Biochemist: The target is an isochorismatase family protein from an unclassified Alteromonas.

Target sequence: MLQPESTGVIFVDIQGKLAELIEQAEPFISNTVALFKGAQDLHMKTLVLEQMPDKLGHTASALSDCFSSEQQIIAKHHFNACHEAEFVTQLQDPSISDWLVCGIEAHICVYQTITGLLESDLATPRSIHLVCDAIGSRNLNNKAIAIQKLNALGVQLSSTEMCLYELLKDAQNPAFKRILSYIK

Starting minibinder: GITLKQVESYYKQFKEENGISDSSDEFDEDGFREFIRRKKIEDGLEVDEQEILEMVRVQAYFFIFYGNR

Folding the sequences together gives this model.
């Protein structure tokens, strides 16, 4: 079961107009915003990745409007973010035992970054969770193949609601009504 | 709104007009931006600079991940 104090969330390349052009973009954007806001309310570690933002623009405003002034944002030019030293430094947080991963595209930067997380000797054994309704691709077949391949490699499959309810645990949690409003 | 097919169509025409081969390793952002603007004027369409910027950024994505195909 996920614990807020030991779970981090990685938001991969949710940038500009491209985030609106993937298949099923509206529920994807809604789910990533719900996941981000829930993580904030539970005081969880969040990392935001941007692929070459000088060329592709920054994180989509639906998500970036939720950022605090201290939000960790890491620019990259590798598809696999584990080749970026700044990202690797953030992964070495010993308090984190579980990483939730979401973003675009499921079959490129998301897929390659997760394979990098699985190969890393820098992390103590950590569970990697793919938030399957908070990833997207321009083609649903590519998304489906990425999910199947990552699951075969030992990645745990989850969803936005599954993650948030695991983190809340209890309907009497003080954050329950607020976080529920992000989902409904 | 912008569609992937619109961006692909504009870029294909841009490559044809400028003799850009699929094997080129460069993306002329400024040239493509001006091409879209000109085509919109020629076609009697509204010139929305934010929309054009978004199209150029979508093509920049295609270039970074797929080259000039």
């Amino acid at each position: 079961m996920l614990q807020p104090e030991s779970t981090g969330v990685i938001f991969v390349d949710i940038q500009g107009k491209l985030a609106e052009l993937i298949e099923q973009a509206e529920p994807f954007i809604s789910n990533t915003v719900a996941l981000f806001k829930g993580a904030q309310d539970l005081h969880m570690k969040t990392l935001v990745l941007e692929q070459m933002p000088d060329k592709l623009g920054h994180t989509a405003s639906a998500l970036s409007d939720c950022f605090s002034s201290e939000q960790q944002i890491i620019a990259k030019h590798h598809f696999n973010a584990c080749h970026e030293a700044e990202f690797v430094t953030q992964l070495q947080d010993p308090s984190i035992s579980d990483w939730l991963v979401c973003g675009i595209e499921a079959h490129i930067c998301v897929y390659q970054t997760i394979t990098g997380l699985l190969e890393s000797d820098l992390a103590t054994p950590r569970s990697i969770h793919l938030v399957c309704d908070a990833i997207g691709s321009r083609n649903l077949n590519n998304k489906a193949i990425a999910i199947q391949k990552l699951n075969a490699l030992g990645v745990q499959l989850s969803s936005t609601e599954m993650c948030l309810y695991e983190l809340l645990k209890d309907a009497q949690n003080p954050a329950f009504k607020r976080i529920l409003s992000y989902i409904k | 709104g912008i569609t992937l097919k619109q961006v692909e169509s504009y870029y294909k025409q841009f490559k044809e007009e400028n003799g850009i081969s699929d094997s080129s390793d460069e993306f002329d952002e400024d040239g493509f931006r001006e091409f879209i603007r000109r085509k919109k004027i020629e076609d009697g369409l509204e010139v929305d600079e934010q929309e054009i910027l978004e199209m150029v950024r979508v093509q920049a994505y295609f270039f970074i991940f797929y080259g000039n195909r």

Structural biologist: All the structures and outcomes here come from computational prediction, with nothing measured at the bench.

Biochemist: Does L45E make the binder less effective at binding the target?

Structural biologist: No, it's predicted to be equally effective. Binder Leu45 sits in a loop with no consistent target contact, and glutamate finds none either. The starting design remains our reference.

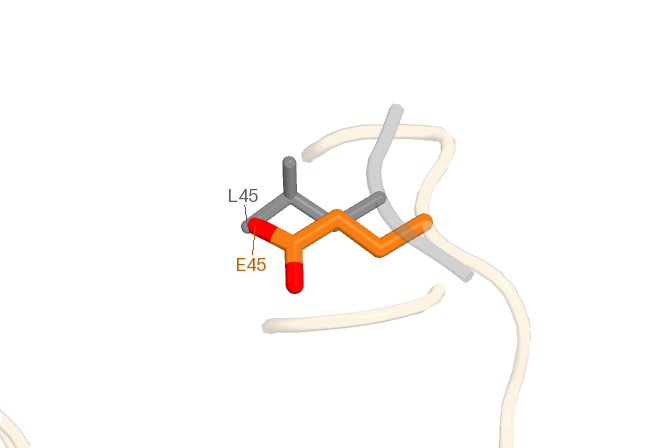
L45E, with the old side chain gray and the new orange; target residues, blue in close-ups, are too distant to appear here. Throughout, dashed lines are the polar contacts of just the one model drawn; the text goes by what most predictions agree on, which may be fewer bonds.

Biochemist: What's the verdict on I64F?

Structural biologist: Neutral, with predicted binding about unchanged. Ile64, on the binder's third helix, rests against target Met52 and Leu56. Phenylalanine keeps Met52 but exchanges Leu56 for Lys55, apparently an even trade. The reference keeps isoleucine.

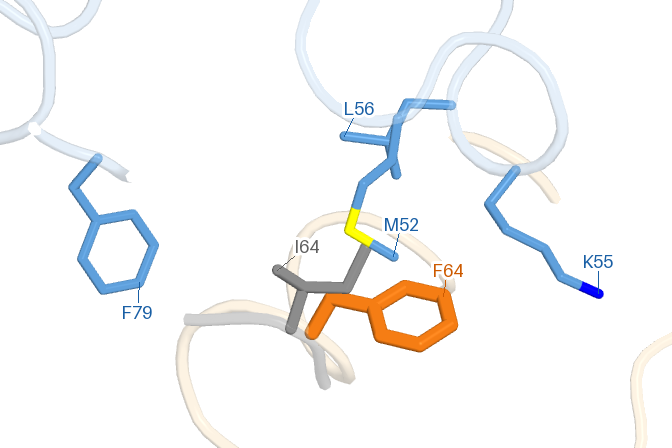
I64F beside target Met52, Lys55, Leu56 and Phe79.

Biochemist: Is the candidate with S24V and F65L worse at binding than the reference?

Structural biologist: No, it's predicted to be far better, and it becomes the reference. Binder loop position 24 has no lasting target contact either way. On helix 3, Phe65 meets target Gln51, Phe79, Ile108 and Cys109; leucine keeps just Phe79 and Ile108, while binder Ile64 now also reaches Phe79. The smaller side chain may let the helix settle more snugly, though this pair doesn't separate the two mutations.

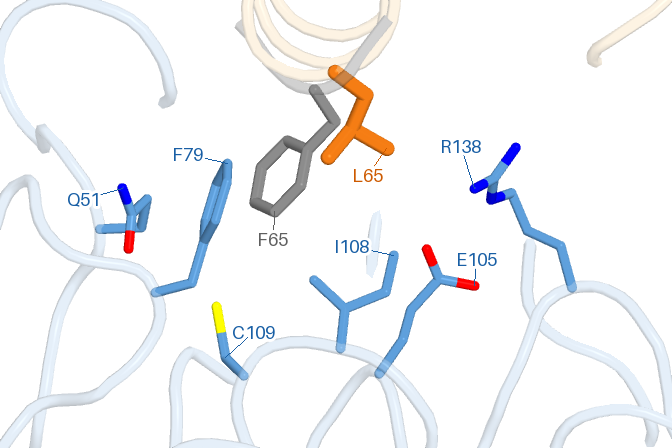
F65L among target Gln51, Phe79, Ile108 and Cys109.

Biochemist: With E54I, would you call the result a stronger or weaker binder?

Structural biologist: Much weaker, in the prediction. Either side chain on helix 3 lies against target Lys17, but isoleucine can't complement its positive charge, which may matter. Binder Leu4 also loses target Leu21 and Arg138. New hydrogen bonds, from the binder's Ile2 backbone to Lys17 and its Tyr66 to target Glu105, don't appear to compensate.

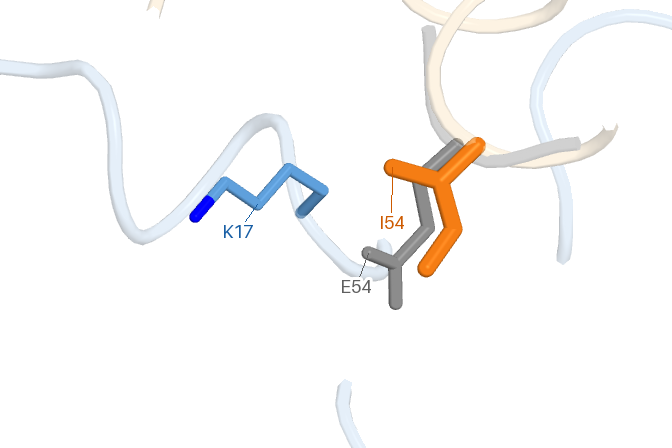
E54I next to target Lys17.

Biochemist: Do A60M and Y61D together render the binder less effective?

Structural biologist: Yes, predicted binding falls sharply. In the reference's third helix, Ala60 grazes target Lys55 and Leu56, while Tyr61 nestles against Leu18, Leu56 and Glu105, hydrogen-bonding to that glutamate. The candidate can't be placed reliably, so its contacts are unknown. Aspartate would remove the ring and bring like charges together, but crowding by methionine could also contribute.

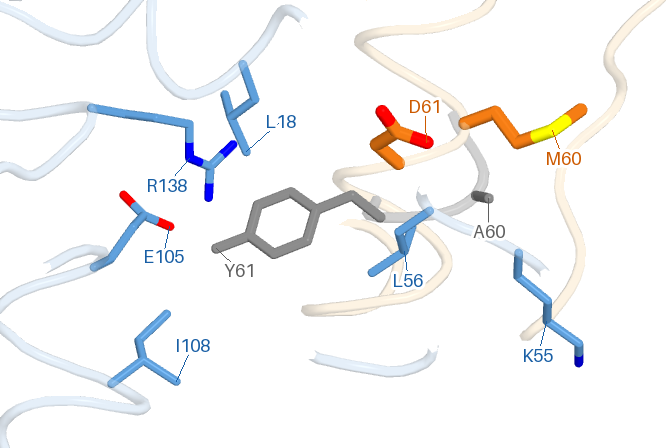
Y61D and A60M with target Leu18, Lys55, Leu56 and Glu105.

Biochemist: What's the verdict on A60S alone?

Structural biologist: Unfavourable, with weaker predicted binding. Serine brushes target Lys55 and Leu56 just as alanine does, so the contacts don't explain it. Serine's lower preference for helices is one possibility.

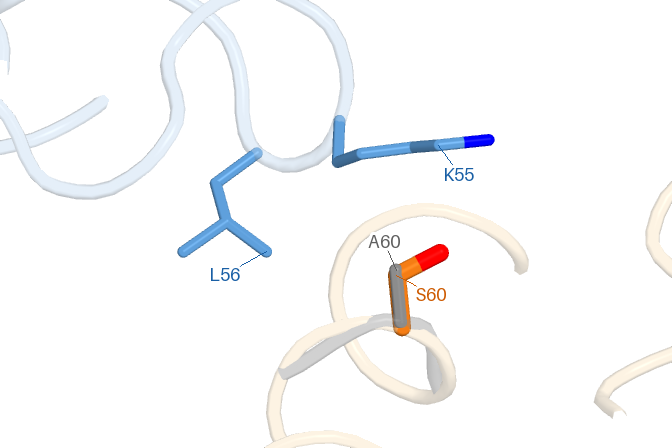
A60S near target Lys55 and Leu56.

Biochemist: Does the candidate carrying Y61F and L65I bind worse than the reference?

Structural biologist: Yes, far worse, as modelled. Binder Phe61 retains target Leu18 and Leu56 and picks up Arg138, but loses Glu105, having no hydroxyl for the hydrogen bond. Binder Ile65 touches target Phe79 and Ile108 as leucine does. The missing bond is a plausible cause, although isoleucine's branching near the backbone could matter too.

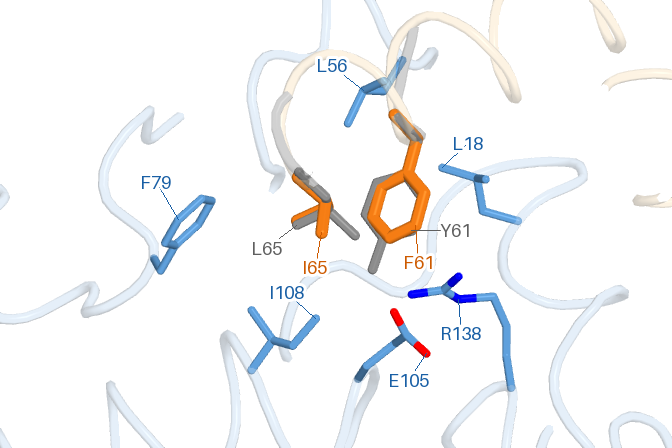
Y61F and L65I amid target Leu18, Leu56, Phe79, Glu105, Ile108 and Arg138.

Biochemist: Would L4I plus V58E give a stronger or weaker binder?

Structural biologist: A much weaker one is expected. Binder Leu4, on helix 1, contacts target Leu21 and Arg138, and Val58, on helix 3, covers target Leu18 and Leu21. No dependable arrangement emerges for the candidate. Pressing a charge against those leucines is probably costly, but I can't disentangle that from L4I.

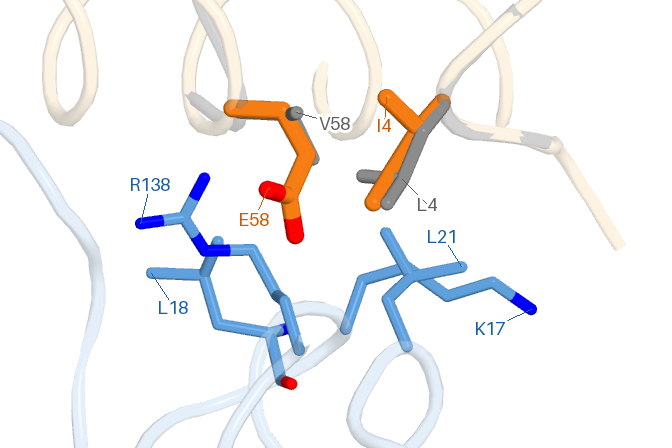
V58E and L4I, superimposed on the earlier design's pose, with target Lys17, Leu18, Leu21 and Arg138.

Biochemist: Does combining L45E with Q59R make the binder less effective?

Structural biologist: No, it's computed to be about as effective. Neither the binder's loop position 45 nor its helix 3 position 59 engages the target consistently, before or after. Neither mutation is carried forward.

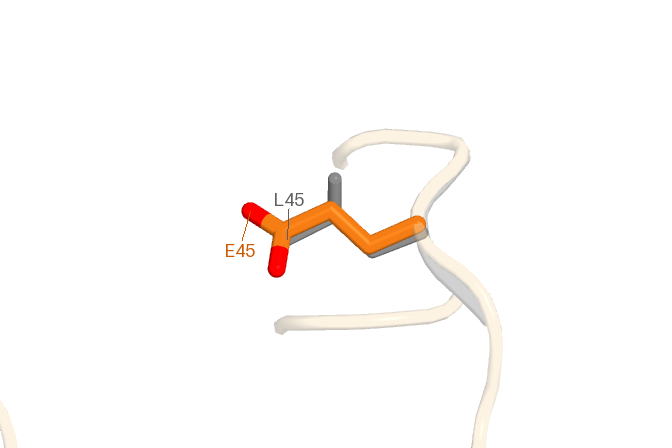
L45E, with no target residue near enough to draw.

Biochemist: What's your verdict on F62L?

Structural biologist: Neutral; predicted binding is much the same. Binder Phe62, on helix 3, leans on target Arg138, whereas leucine only skims it, and binder Val58 gains target Lys17. The ring seems dispensable, but the reference stays as it is.

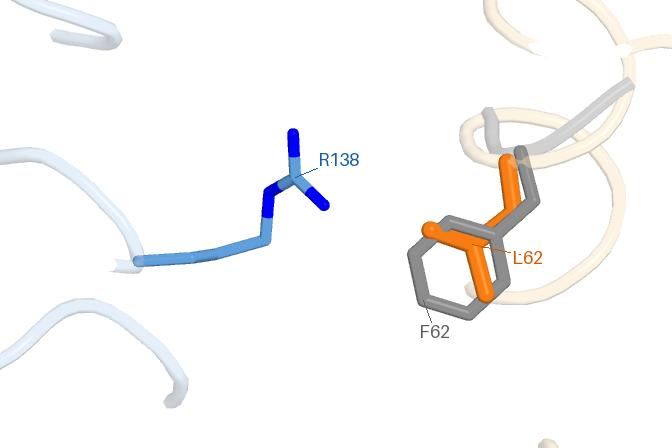
F62L beside target Arg138.

Biochemist: Is the candidate with I2L and G67D a poorer binder than the reference?

Structural biologist: Yes, it's predicted to be poorer. Both sit in binder loops: position 2 keeps touching target Lys17, and position 67 has no regular partner either way. Elsewhere, binder Phe62 loses target Arg138. Since F62L loosens that contact without penalty, the explanation is unclear, as is which mutation matters.

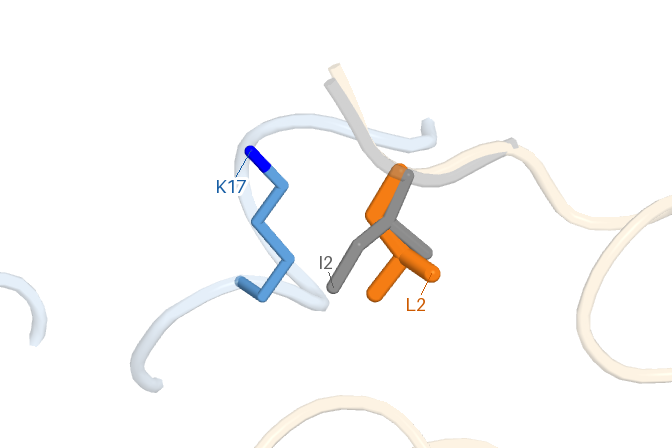
I2L alongside target Lys17.

Biochemist: If L65M were made, would binding be stronger or weaker?

Structural biologist: Far weaker, by prediction. Methionine keeps target Phe79 and Ile108 and extends to Gln51, as the original phenylalanine does. Despite added contacts, including a hydrogen bond from binder Tyr66 to target Glu105, binder Ile64 loses Phe79 and binder Leu4 loses target Arg138. I infer that a longer side chain here disturbs the surrounding packing.

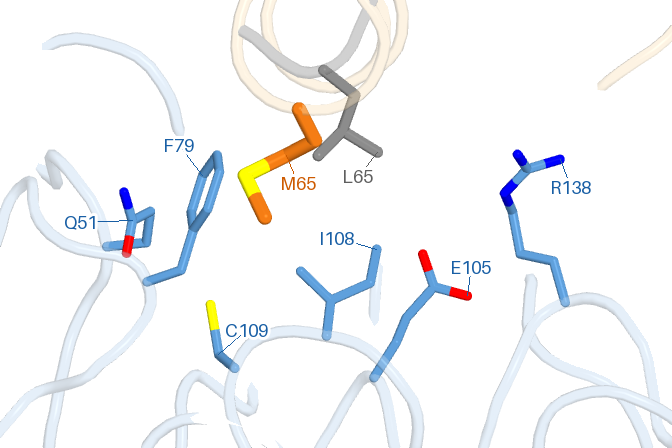
L65M among target Gln51, Phe79, Glu105 and Ile108.

Biochemist: Does V7I leave the binder less effective?

Structural biologist: No, it's predicted to be more effective, and V7I joins S24V and F65L in the reference. Val7, on binder helix 1, has no persistent target contact; isoleucine, a carbon larger, just reaches target Leu21. Binder Val58 gains target Lys17, while binder Glu29 loses its salt bridge to target Lys55. Fuller hydrophobic packing may outweigh that loss.

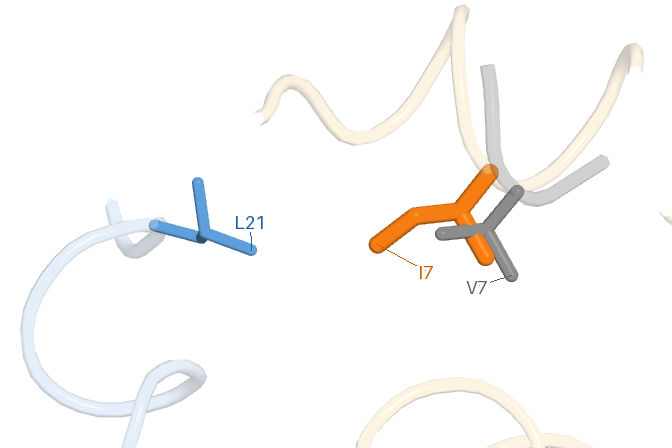
V7I near target Leu21.

Biochemist: What's the verdict on I64F in this background?

Structural biologist: Unfavourable: modelled binding weakens. Binder Ile64 now contacts target Met52, Leu56 and Phe79, and phenylalanine swaps Phe79 for Lys55. In the starting design, Ile64 has no Phe79 contact to lose, which may be why the same mutation is neutral there.

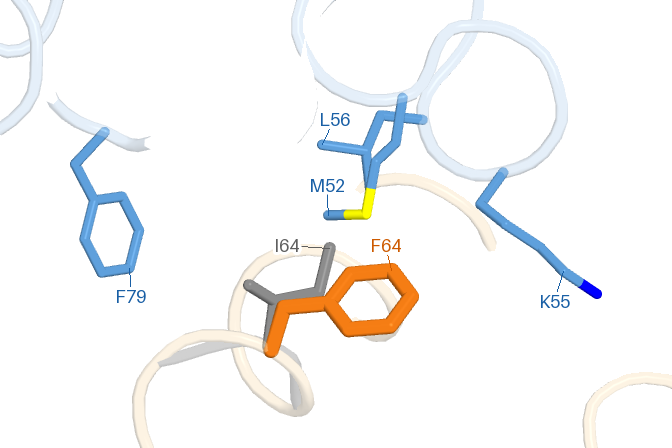
I64F with target Met52, Lys55, Leu56 and Phe79.

Biochemist: Is the R57Y candidate worse at binding than the reference?

Structural biologist: Yes, it's predicted to be far worse. Binder Arg57, on helix 3, lies along target Leu56 and Gly57. With tyrosine, the binder's placement becomes uncertain. Perhaps a rigid ring can't follow the surface as flexible arginine does.

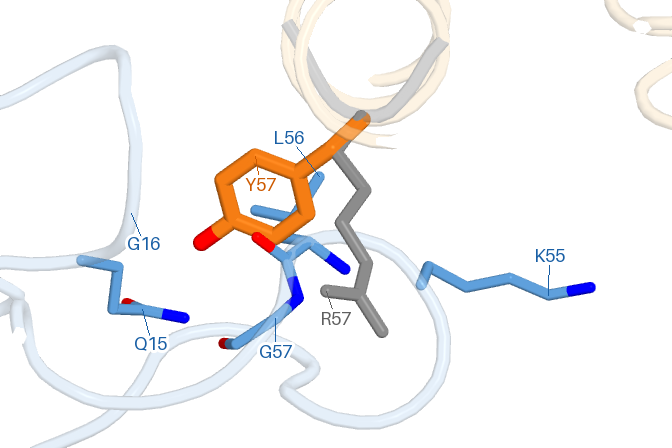
R57Y, overlaid on the earlier design's pose, near target Gln15, Gly16, Lys55, Leu56 and Gly57.

Biochemist: Would you expect a stronger or weaker binder from I64M with L65F?

Structural biologist: I'd expect a much weaker one. Binder Ile64 and Leu65 together cover target Met52, Leu56, Phe79 and Ile108, and replacing both yields no trustworthy complex. That fits a preference for leucine at 65, though Met64 may share responsibility.

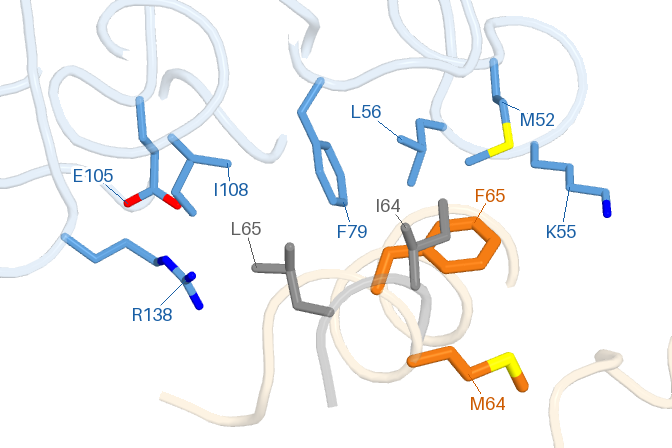
L65F and I64M facing target Met52, Leu56, Phe79 and Ile108.

Biochemist: Does R57L render the binder less effective?

Structural biologist: Yes, far less, according to the prediction. Arginine's contacts with target Leu56 and Gly57 give way to an unreliable model. Since both leucine and tyrosine fare badly, ring rigidity alone seems insufficient; arginine's reach or charge may be what counts.

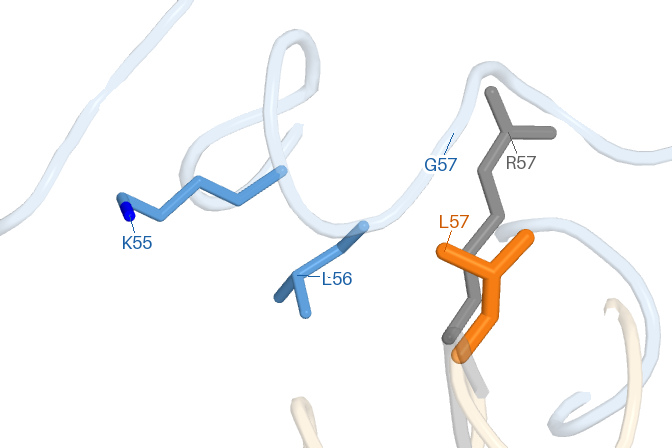
R57L beside target Lys55, Leu56 and Gly57.

Biochemist: Which design comes out best overall?

Structural biologist: The one carrying V7I, S24V and F65L. It's predicted to bind far better than the start, with a confidently modelled interface.

Final sequence: GITLKQIESYYKQFKEENGISDSVDEFDEDGFREFIRRKKIEDGLEVDEQEILEMVRVQAYFFILYGNR

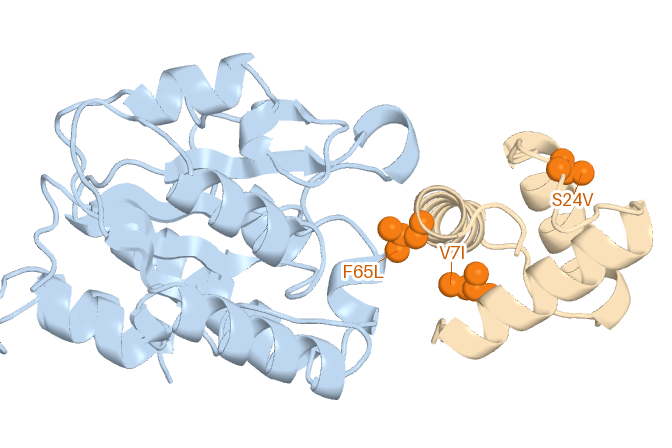
The final complex, with the target pale blue, the binder pale orange and side chains that differ from the start as orange spheres.

Biochemist: So what does this target want from a binder?

Structural biologist: The predictions favour an interface carried by binder helix 3, with closely fitted hydrophobic side chains: Val58 against target Leu21, Ile64 against Met52, Leu56 and Phe79, and Leu65 against Phe79 and Ile108. They also favour binder Glu54 beside target Lys17, Arg57 along target Leu56 and Gly57, and Tyr61 hydrogen-bonded to target Glu105, though the evidence for positions 58 and 61 comes from paired mutations. On helix 1, Leu4 and Ile7 offer aliphatic support near target Leu21. Binder Tyr66 and Phe62 meet target Arg138, with leucine tolerated at 62.

They argue against longer or bulkier side chains at binder positions 64 and 65, hydrophobic replacements at 54 and 57, serine at 60, and probably acidic residues at 58 and 61. Fit appears to matter more than how many target residues a side chain touches.